Client: The target is an AlpA family transcriptional regulator.

Target sequence: MNDIDYDKLSSMVADKVSSQIAEKLIQKTTKLTLSRPEVEVRIGFAPGSSAAREVMKDPKFPKPDAFSENGRDRWYTKDIDDYMESKRHARAKLAISAA

Starting nanobody: EVQLVESGGGVVQPGGSLRLSCAASGFTFSDETMYWYRQAAGIERELIASIRSAESRQMVKSVKGRFTISRDNSENTMYLQMNSLRAEDTGLYYCAKREYYGGSGYYGDYASKVYWGQGTLVTVSS

Predicted structure:
Amino acid sequence: MNDIDYDKLSSMVADKVSSQIAEKLIQKTTKLTLSRPEVEVRIGFAPGSSAAREVMKDPKFPKPDAFSENGRDRWYTKDIDDYMESKRHARAKLAISAA
Amino acid sequence: EVQLVESGGGVVQPGGSLRLSCAASGFTFSDETMYWYRQAAGIERELIASIRSAESRQMVKSVKGRFTISRDNSENTMYLQMNSLRAEDTGLYYCAKREYYGGSGYYGDYASKVYWGQGTLVTVSS
């Protein structure tokens, strides 16, 4: 004899739907890894621009130690974001000094 | 000197399992992303998996769900657990370490050197 707890079943379905929605939103807004054009956009430039190339020449710029399903080099998004945050800190300090 | 020594290869039937090991020395293992490559006869080496940490592991589509990469930093050893092996998995398996020469390079390209082990042979045949 099967007893159905409709409150428990409803809660389990709601939890599963909420997790699926959150996963889709994370996928749309955050990628684990970035291709080179995506890195260039993420650091604030058009893909292939000379300005992006100059930023990426920094010896401290993150290395591309991730890869795609096809084996192409990619960057971890966190590394790019951490790099950009460190540059914003340096710019803020210079702006304060110049003022 | 960087040294990478693979082991654990052998002959196995389709559907079987093997666990490969890569013993590493000559560098700070815990700081480095490590890689597994494989090479079938007549084909160039292909990257199949990488591990930066337990939270940052990647696998190509053809092995995802069947192979698991892991590492033990206290033993300076990387592992590849291979399950549900298929004939097309037959080949020479290499562990690898990449070394980058800094951020110099056109368009964000980095010059890198790949250090290879000797390889361990995996044969999947009935």

Consultant: All structures and outcomes here are computed predictions, not measurements.

Client: Does editing the binder's Tyr110 to Ser make a better binder than the start?

Consultant: No, they are predicted to be on par. Neither docks convincingly, so there are no contacts to interpret.

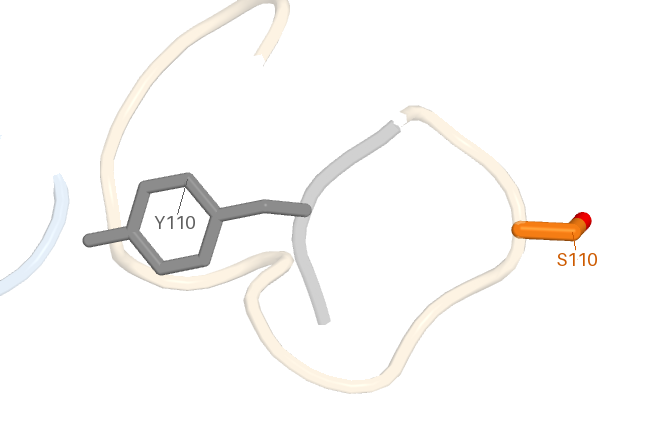
Tyr110 to Ser, with the old binder overlaid on the new pose: old side chain gray, new orange, and no target residue (otherwise blue) close enough to show. Here and below, any dashes link polar atoms that lie close in one sampled model; the description keeps to bonds found in a majority of the models.

Client: Does binding get better or worse with Tyr35 to Arg plus Asp109 to Ile?

Consultant: Most likely neither, by prediction. The binder's placement remains uncertain.

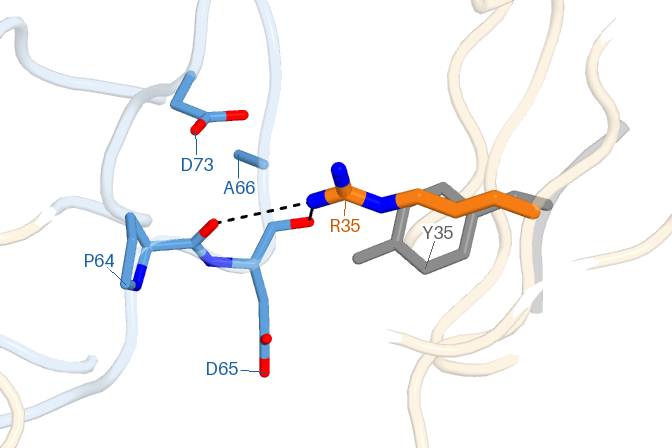
Tyr35 to Arg, with target Pro64, Asp65, Ala66 and Asp73.

Client: Is Gly108 to Tyr a downgrade?

Consultant: No, it is modelled as a lateral move. Adding this ring to CDR3 leaves the docking unresolved, and the start remains the baseline.

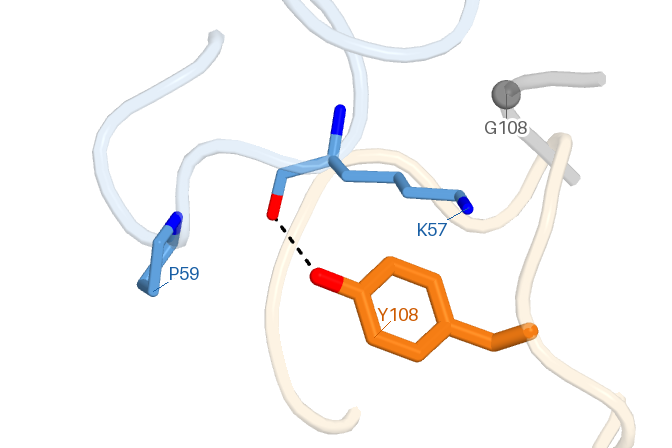
Gly108 to Tyr, old binder overlaid on the new pose, with target Lys57 and Pro59.

Client: Is binding gained or reduced with Gln58 to Ser?

Consultant: Predicted binding is gained. The binder now adopts a credible pose, with Ser58 in CDR2 resting against target Phe67 and hydrogen bonding to its backbone. A small polar side chain may fit more easily beside that strand. This mutant becomes the baseline.

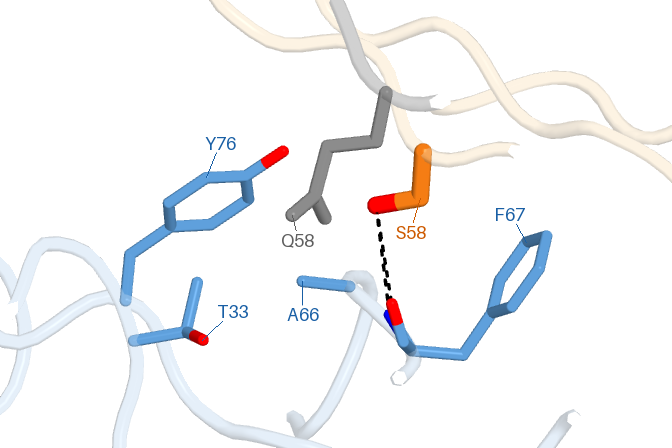
Gln58 to Ser, with target Ala66, Phe67 and Tyr76.

Client: What does the binder's Thr33 to Gln do to affinity?

Consultant: It lowers predicted affinity. Thr33 in CDR1 touches and hydrogen bonds to target Asp65, whereas the mutant has no reliable placement. Glutamine may be too long for that close bond.

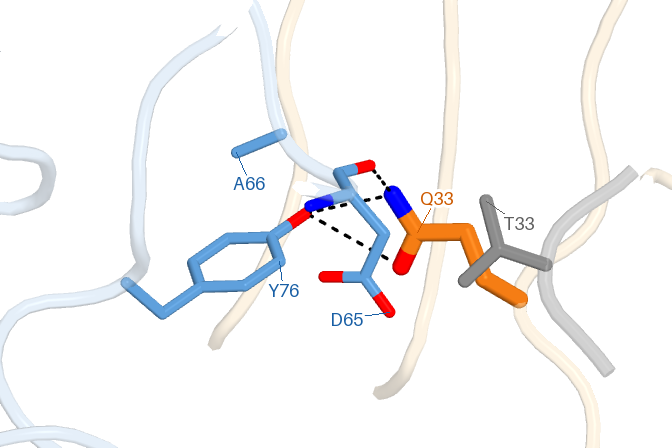
Thr33 to Gln, with target Asp65, Ala66 and Tyr76.

Client: Does Ser58 to Arg make a better binder than the baseline?

Consultant: No, a poorer one is predicted. Serine's hold on target Phe67 gives way to uncertain docking, perhaps because a long, charged side chain fits badly against the strand.

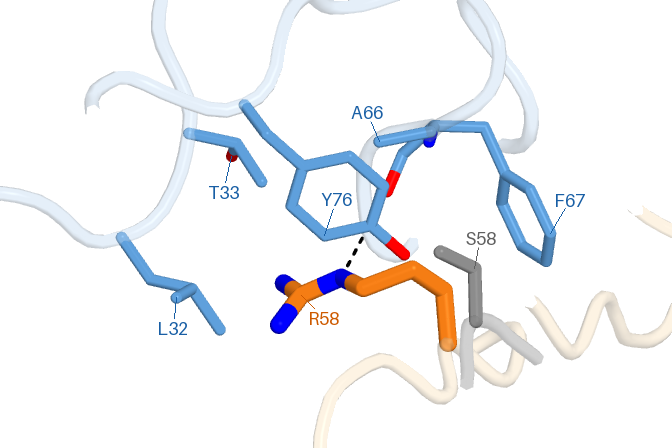
Ser58 to Arg, with target Leu32, Ala66, Phe67 and Tyr76.

Client: Is binding better or worse with Tyr100 to Trp plus Ser104 to Asp?

Consultant: Probably neither, as modelled. In CDR3, tryptophan keeps tyrosine's packing against target Lys63 and Pro64 and reaches Asp65, but drops the hydrogen bond to Pro64's backbone. Position 104 trades a glancing touch on target Met56 for contact with Lys57. Binder Tyr35 and Tyr110 also gain contacts, so gains and losses may cancel. Neither edit is kept.

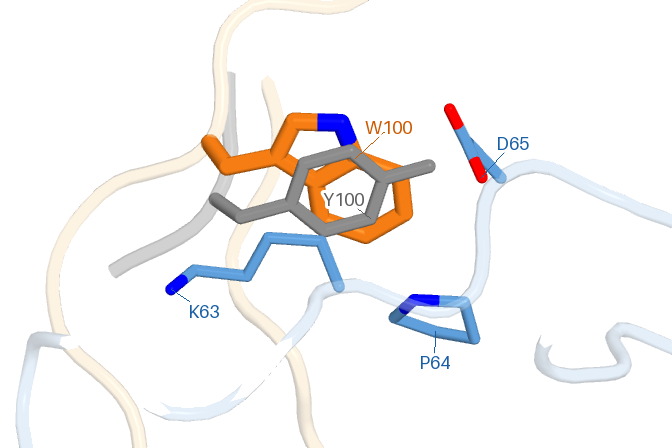
Tyr100 to Trp, with target Lys63, Pro64 and Asp65.

Client: Should Ser58 to Val count as a downgrade?

Consultant: Yes, a predicted downgrade, with no dependable pose. Valine is branched and lacks a hydroxyl, so it plausibly cannot replace serine's bond to the backbone of target Phe67.

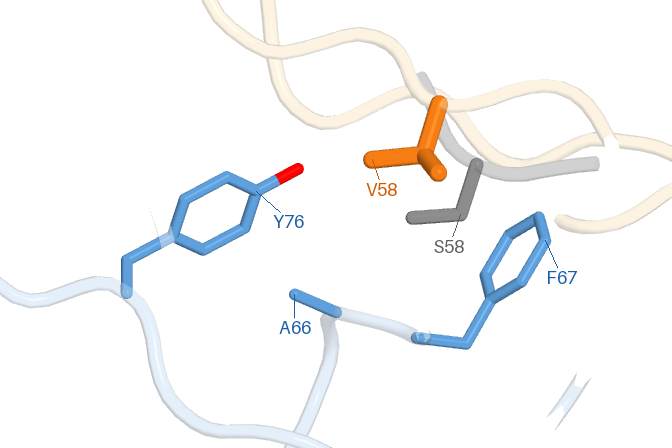
Ser58 to Val, with target Ala66, Phe67 and Tyr76.

Client: Does Ser112 to Tyr gain or lose binding?

Consultant: It gains in the prediction. Neither residue at this CDR3 position touches the target steadily, so the effect may be indirect, through loop shape. Binder Ser104 now lies against target Met56, their backbones hydrogen bonded, and the backbone of binder Gly108 bonds to target Arg36. Tyr112 joins Ser58 in the baseline.

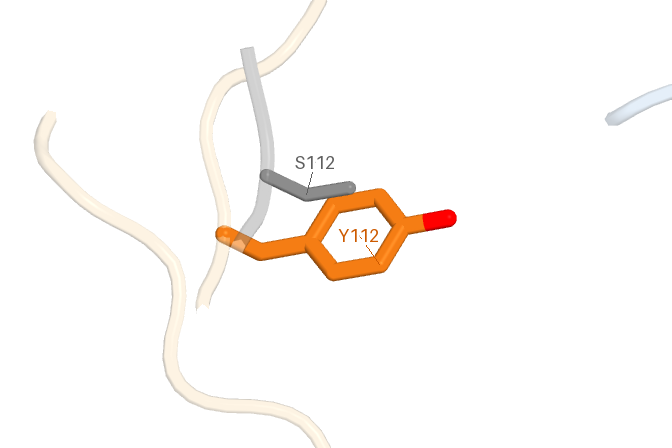
Ser112 to Tyr, with no target residue near enough to draw.

Client: What do Ser50 to Phe and Met59 to Tyr together do to affinity?

Consultant: They sharply lower computed affinity. In CDR2, Ser50 sits against target Phe67, while Met59 only grazes target Phe67, Ser68 and Glu69. The mutant cannot be placed with confidence. Crowding is plausible, but neither edit can be blamed alone.

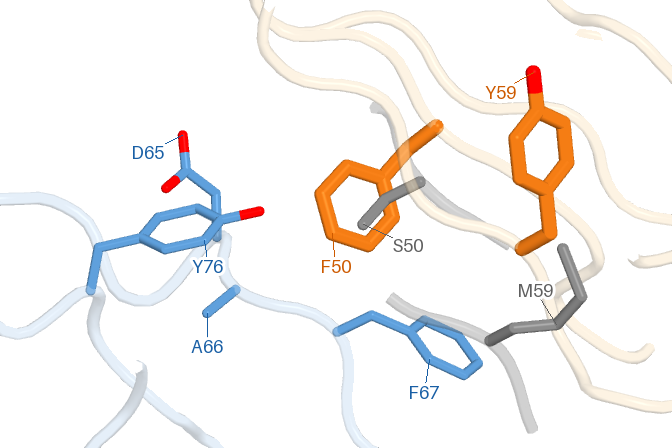
Ser50 to Phe and Met59 to Tyr, with target Asp65, Ala66, Phe67 and Tyr76.

Client: Is the Arg52 to Ser mutant a better binder?

Consultant: No, it is expected to be poorer. Arg52 in CDR2 forms salt bridges with target Asp65 and Asp79 and leans on Tyr76; serine keeps only the Tyr76 contact. Binder Ser104 also lets go of target Met56. New hydrogen bonds from binder Tyr35 and Ser50 apparently cannot replace the charge pairing.

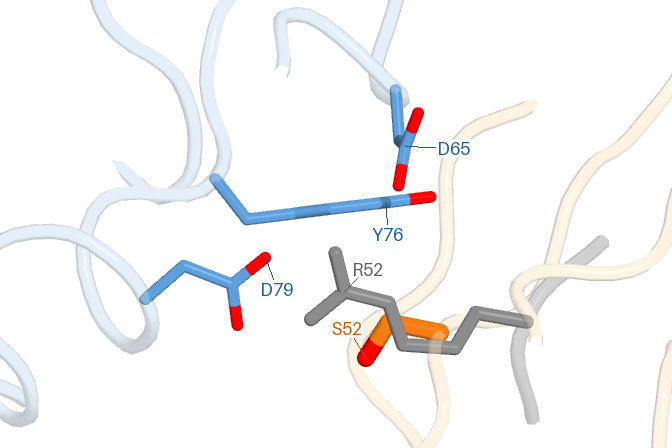
Arg52 to Ser, with target Asp65, Tyr76 and Asp79.

Client: Does binding improve or worsen with Ser58 to Lys?

Consultant: It is predicted to get far worse. Lysine lies along target Ala66 and Phe67 without serine's hydrogen bond, and contacts with target Glu69 and Met56 disappear. As with arginine, a long, positive side chain seems unsuited here.

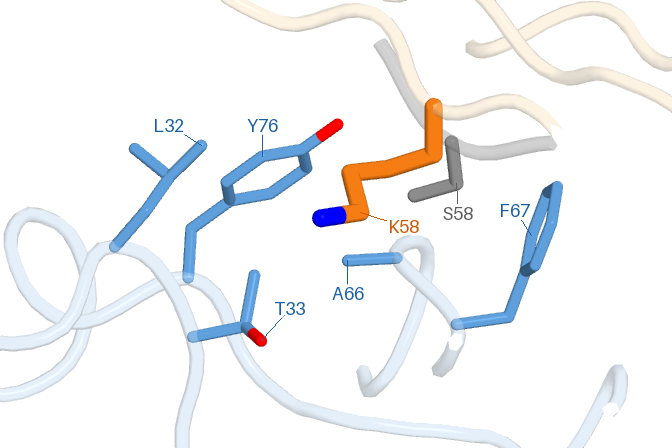
Ser58 to Lys, with target Leu32, Ala66, Phe67 and Tyr76.

Client: Is Ser56 to Phe a step down from the baseline?

Consultant: No, essentially a sideways step in the model. This CDR2 position keeps its packing and backbone hydrogen bond with target Tyr76, and the ring also reaches target Leu32 and Lys78. Binder Ser58 gains a bond to target Tyr76, while binder Tyr110 shifts from target Lys63 to Asp73. The extra contact brings no clear benefit, so the baseline stands.

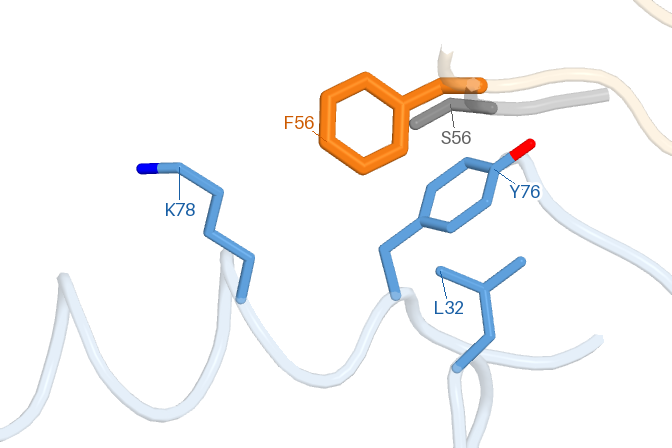
Ser56 to Phe, with target Leu32, Tyr76 and Lys78.

Client: Is binding gained or reduced with Ser56 to Val plus Tyr106 to Asp?

Consultant: Predicted binding is greatly reduced, and the docking becomes unreliable. Branched valine might disturb Ser56's fit against target Tyr76, or the loss of Tyr106, which brushes target Arg53 and Lys57, might unsettle CDR3. The two effects cannot be separated.

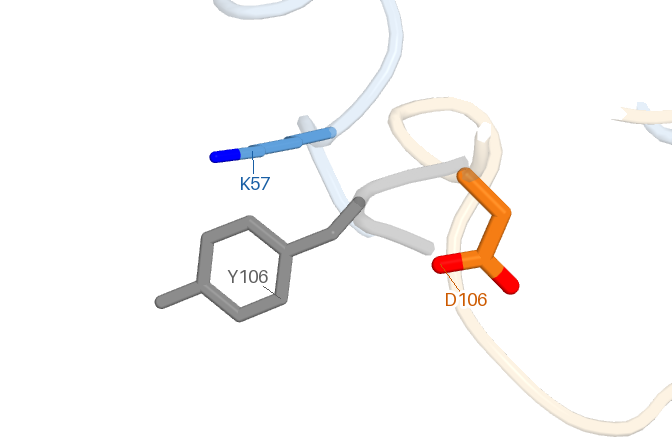
Tyr106 to Asp, with target Lys57.

Client: What does Ser50 to Leu do to affinity?

Consultant: It lowers modelled affinity a great deal. Leucine extends serine's contact with target Phe67 to Asp65 and Ala66, but binder Ser56 loses its bond to target Tyr76, and binder Tyr110 leaves target Lys63. Bulk here probably pushes other parts of the interface out of position.

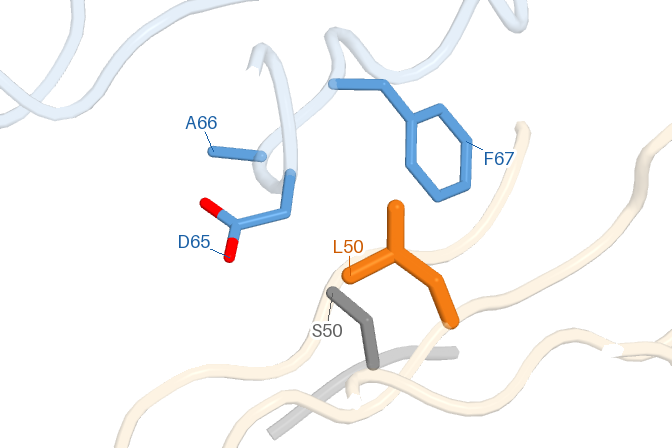
Ser50 to Leu, with target Asp65, Ala66 and Phe67.

Client: Does Ser104 to Gln give a better binder?

Consultant: No, the predictions put them level. Glutamine adds a hydrogen bond to target Arg36 and keeps the packing and backbone pairing with target Met56. That pairing needs no particular side chain, which may explain the tolerance. The edit is not kept.

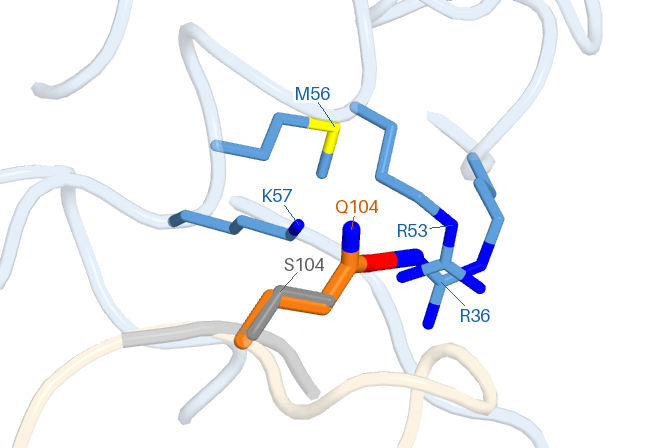
Ser104 to Gln, with target Arg36, Arg53, Met56 and Lys57.

Client: Is binding better or worse with Tyr100 to His?

Consultant: Most likely worse, as computed. Histidine still meets target Lys63 and Pro64, but binder Ser104, Gly108 and Tyr110 lose contacts with target Met56, Arg36 and Lys63, respectively. A larger ring may help support CDR3.

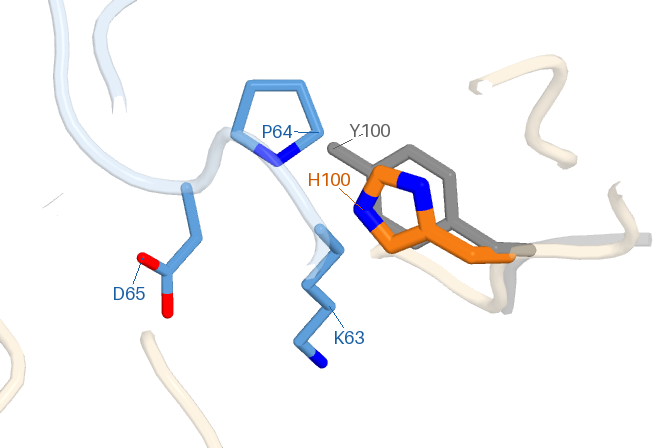
Tyr100 to His, with target Lys63, Pro64 and Asp65.

Client: Is Ser56 to Phe plus Ser58 to Gln a downgrade?

Consultant: No, a predicted upgrade, and both edits are kept. Phe56 rests on target Tyr76 and Lys78, without the earlier backbone bond. Gln58 retains the bond to target Phe67's backbone and spreads onto Ala66 and Tyr76. Binder Arg98 gains a hydrogen bond to target Pro64's backbone and binder Tyr112 one to target Asp73, although binder Lys64 loses its salt bridge to target Glu69.

Phe56 alone makes little difference, and glutamine trails serine at position 58 in the starting design, so its value seems to depend on the surrounding residues.

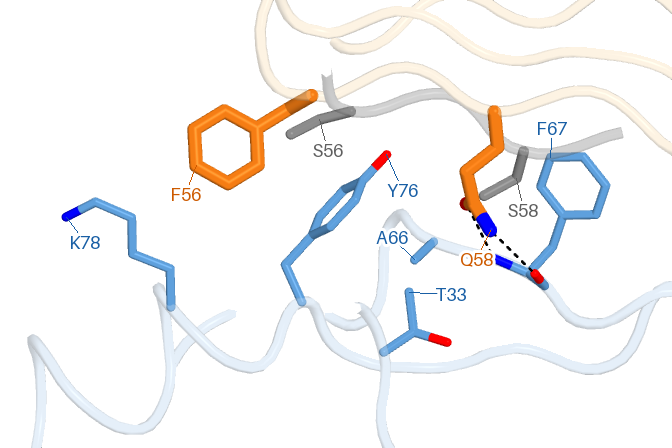
Ser56 to Phe and Ser58 to Gln, with target Ala66, Phe67, Tyr76 and Lys78.

Client: Which design is best overall?

Consultant: That last mutant, which has a confidently modelled interface and is predicted to bind far better than the start. With position 58 back to glutamine, its net edits are Ser56 to Phe and Ser112 to Tyr.

Final sequence: EVQLVESGGGVVQPGGSLRLSCAASGFTFSDETMYWYRQAAGIERELIASIRSAEFRQMVKSVKGRFTISRDNSENTMYLQMNSLRAEDTGLYYCAKREYYGGSGYYGDYAYKVYWGQGTLVTVSS

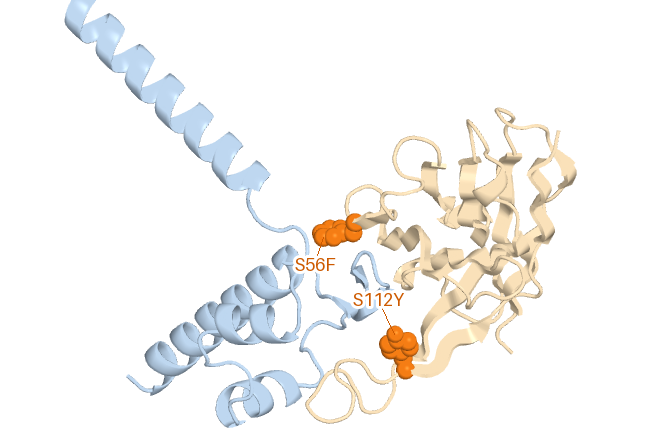
The whole final complex, target pale blue and binder pale orange, with the side chains changed from the start, Phe56 and Tyr112, as orange spheres.

Client: What does this target want from a binder?

Consultant: The predictions favor a close fit along the target's Lys63 to Glu69 stretch and against its Tyr76. On the binder, that means a positive Arg52 pairing with target Asp65 and Asp79, a short polar Thr33 bonding to Asp65, and a small Ser50 beside target Phe67. Position 58 does best with a neutral side chain that hydrogen bonds to Phe67's backbone: serine, or glutamine when Phe56 and Tyr112 are present. In CDR3, they favor a large aromatic at 100 and tyrosine at 112, while 104 tolerates other polar residues.

They disfavor bulk at 50, glutamine at 33, serine at 52, histidine at 100, and valine, lysine or arginine at 58. Extra contacts alone do not ensure better predicted binding, so each edit is best judged by its effect on the whole interface.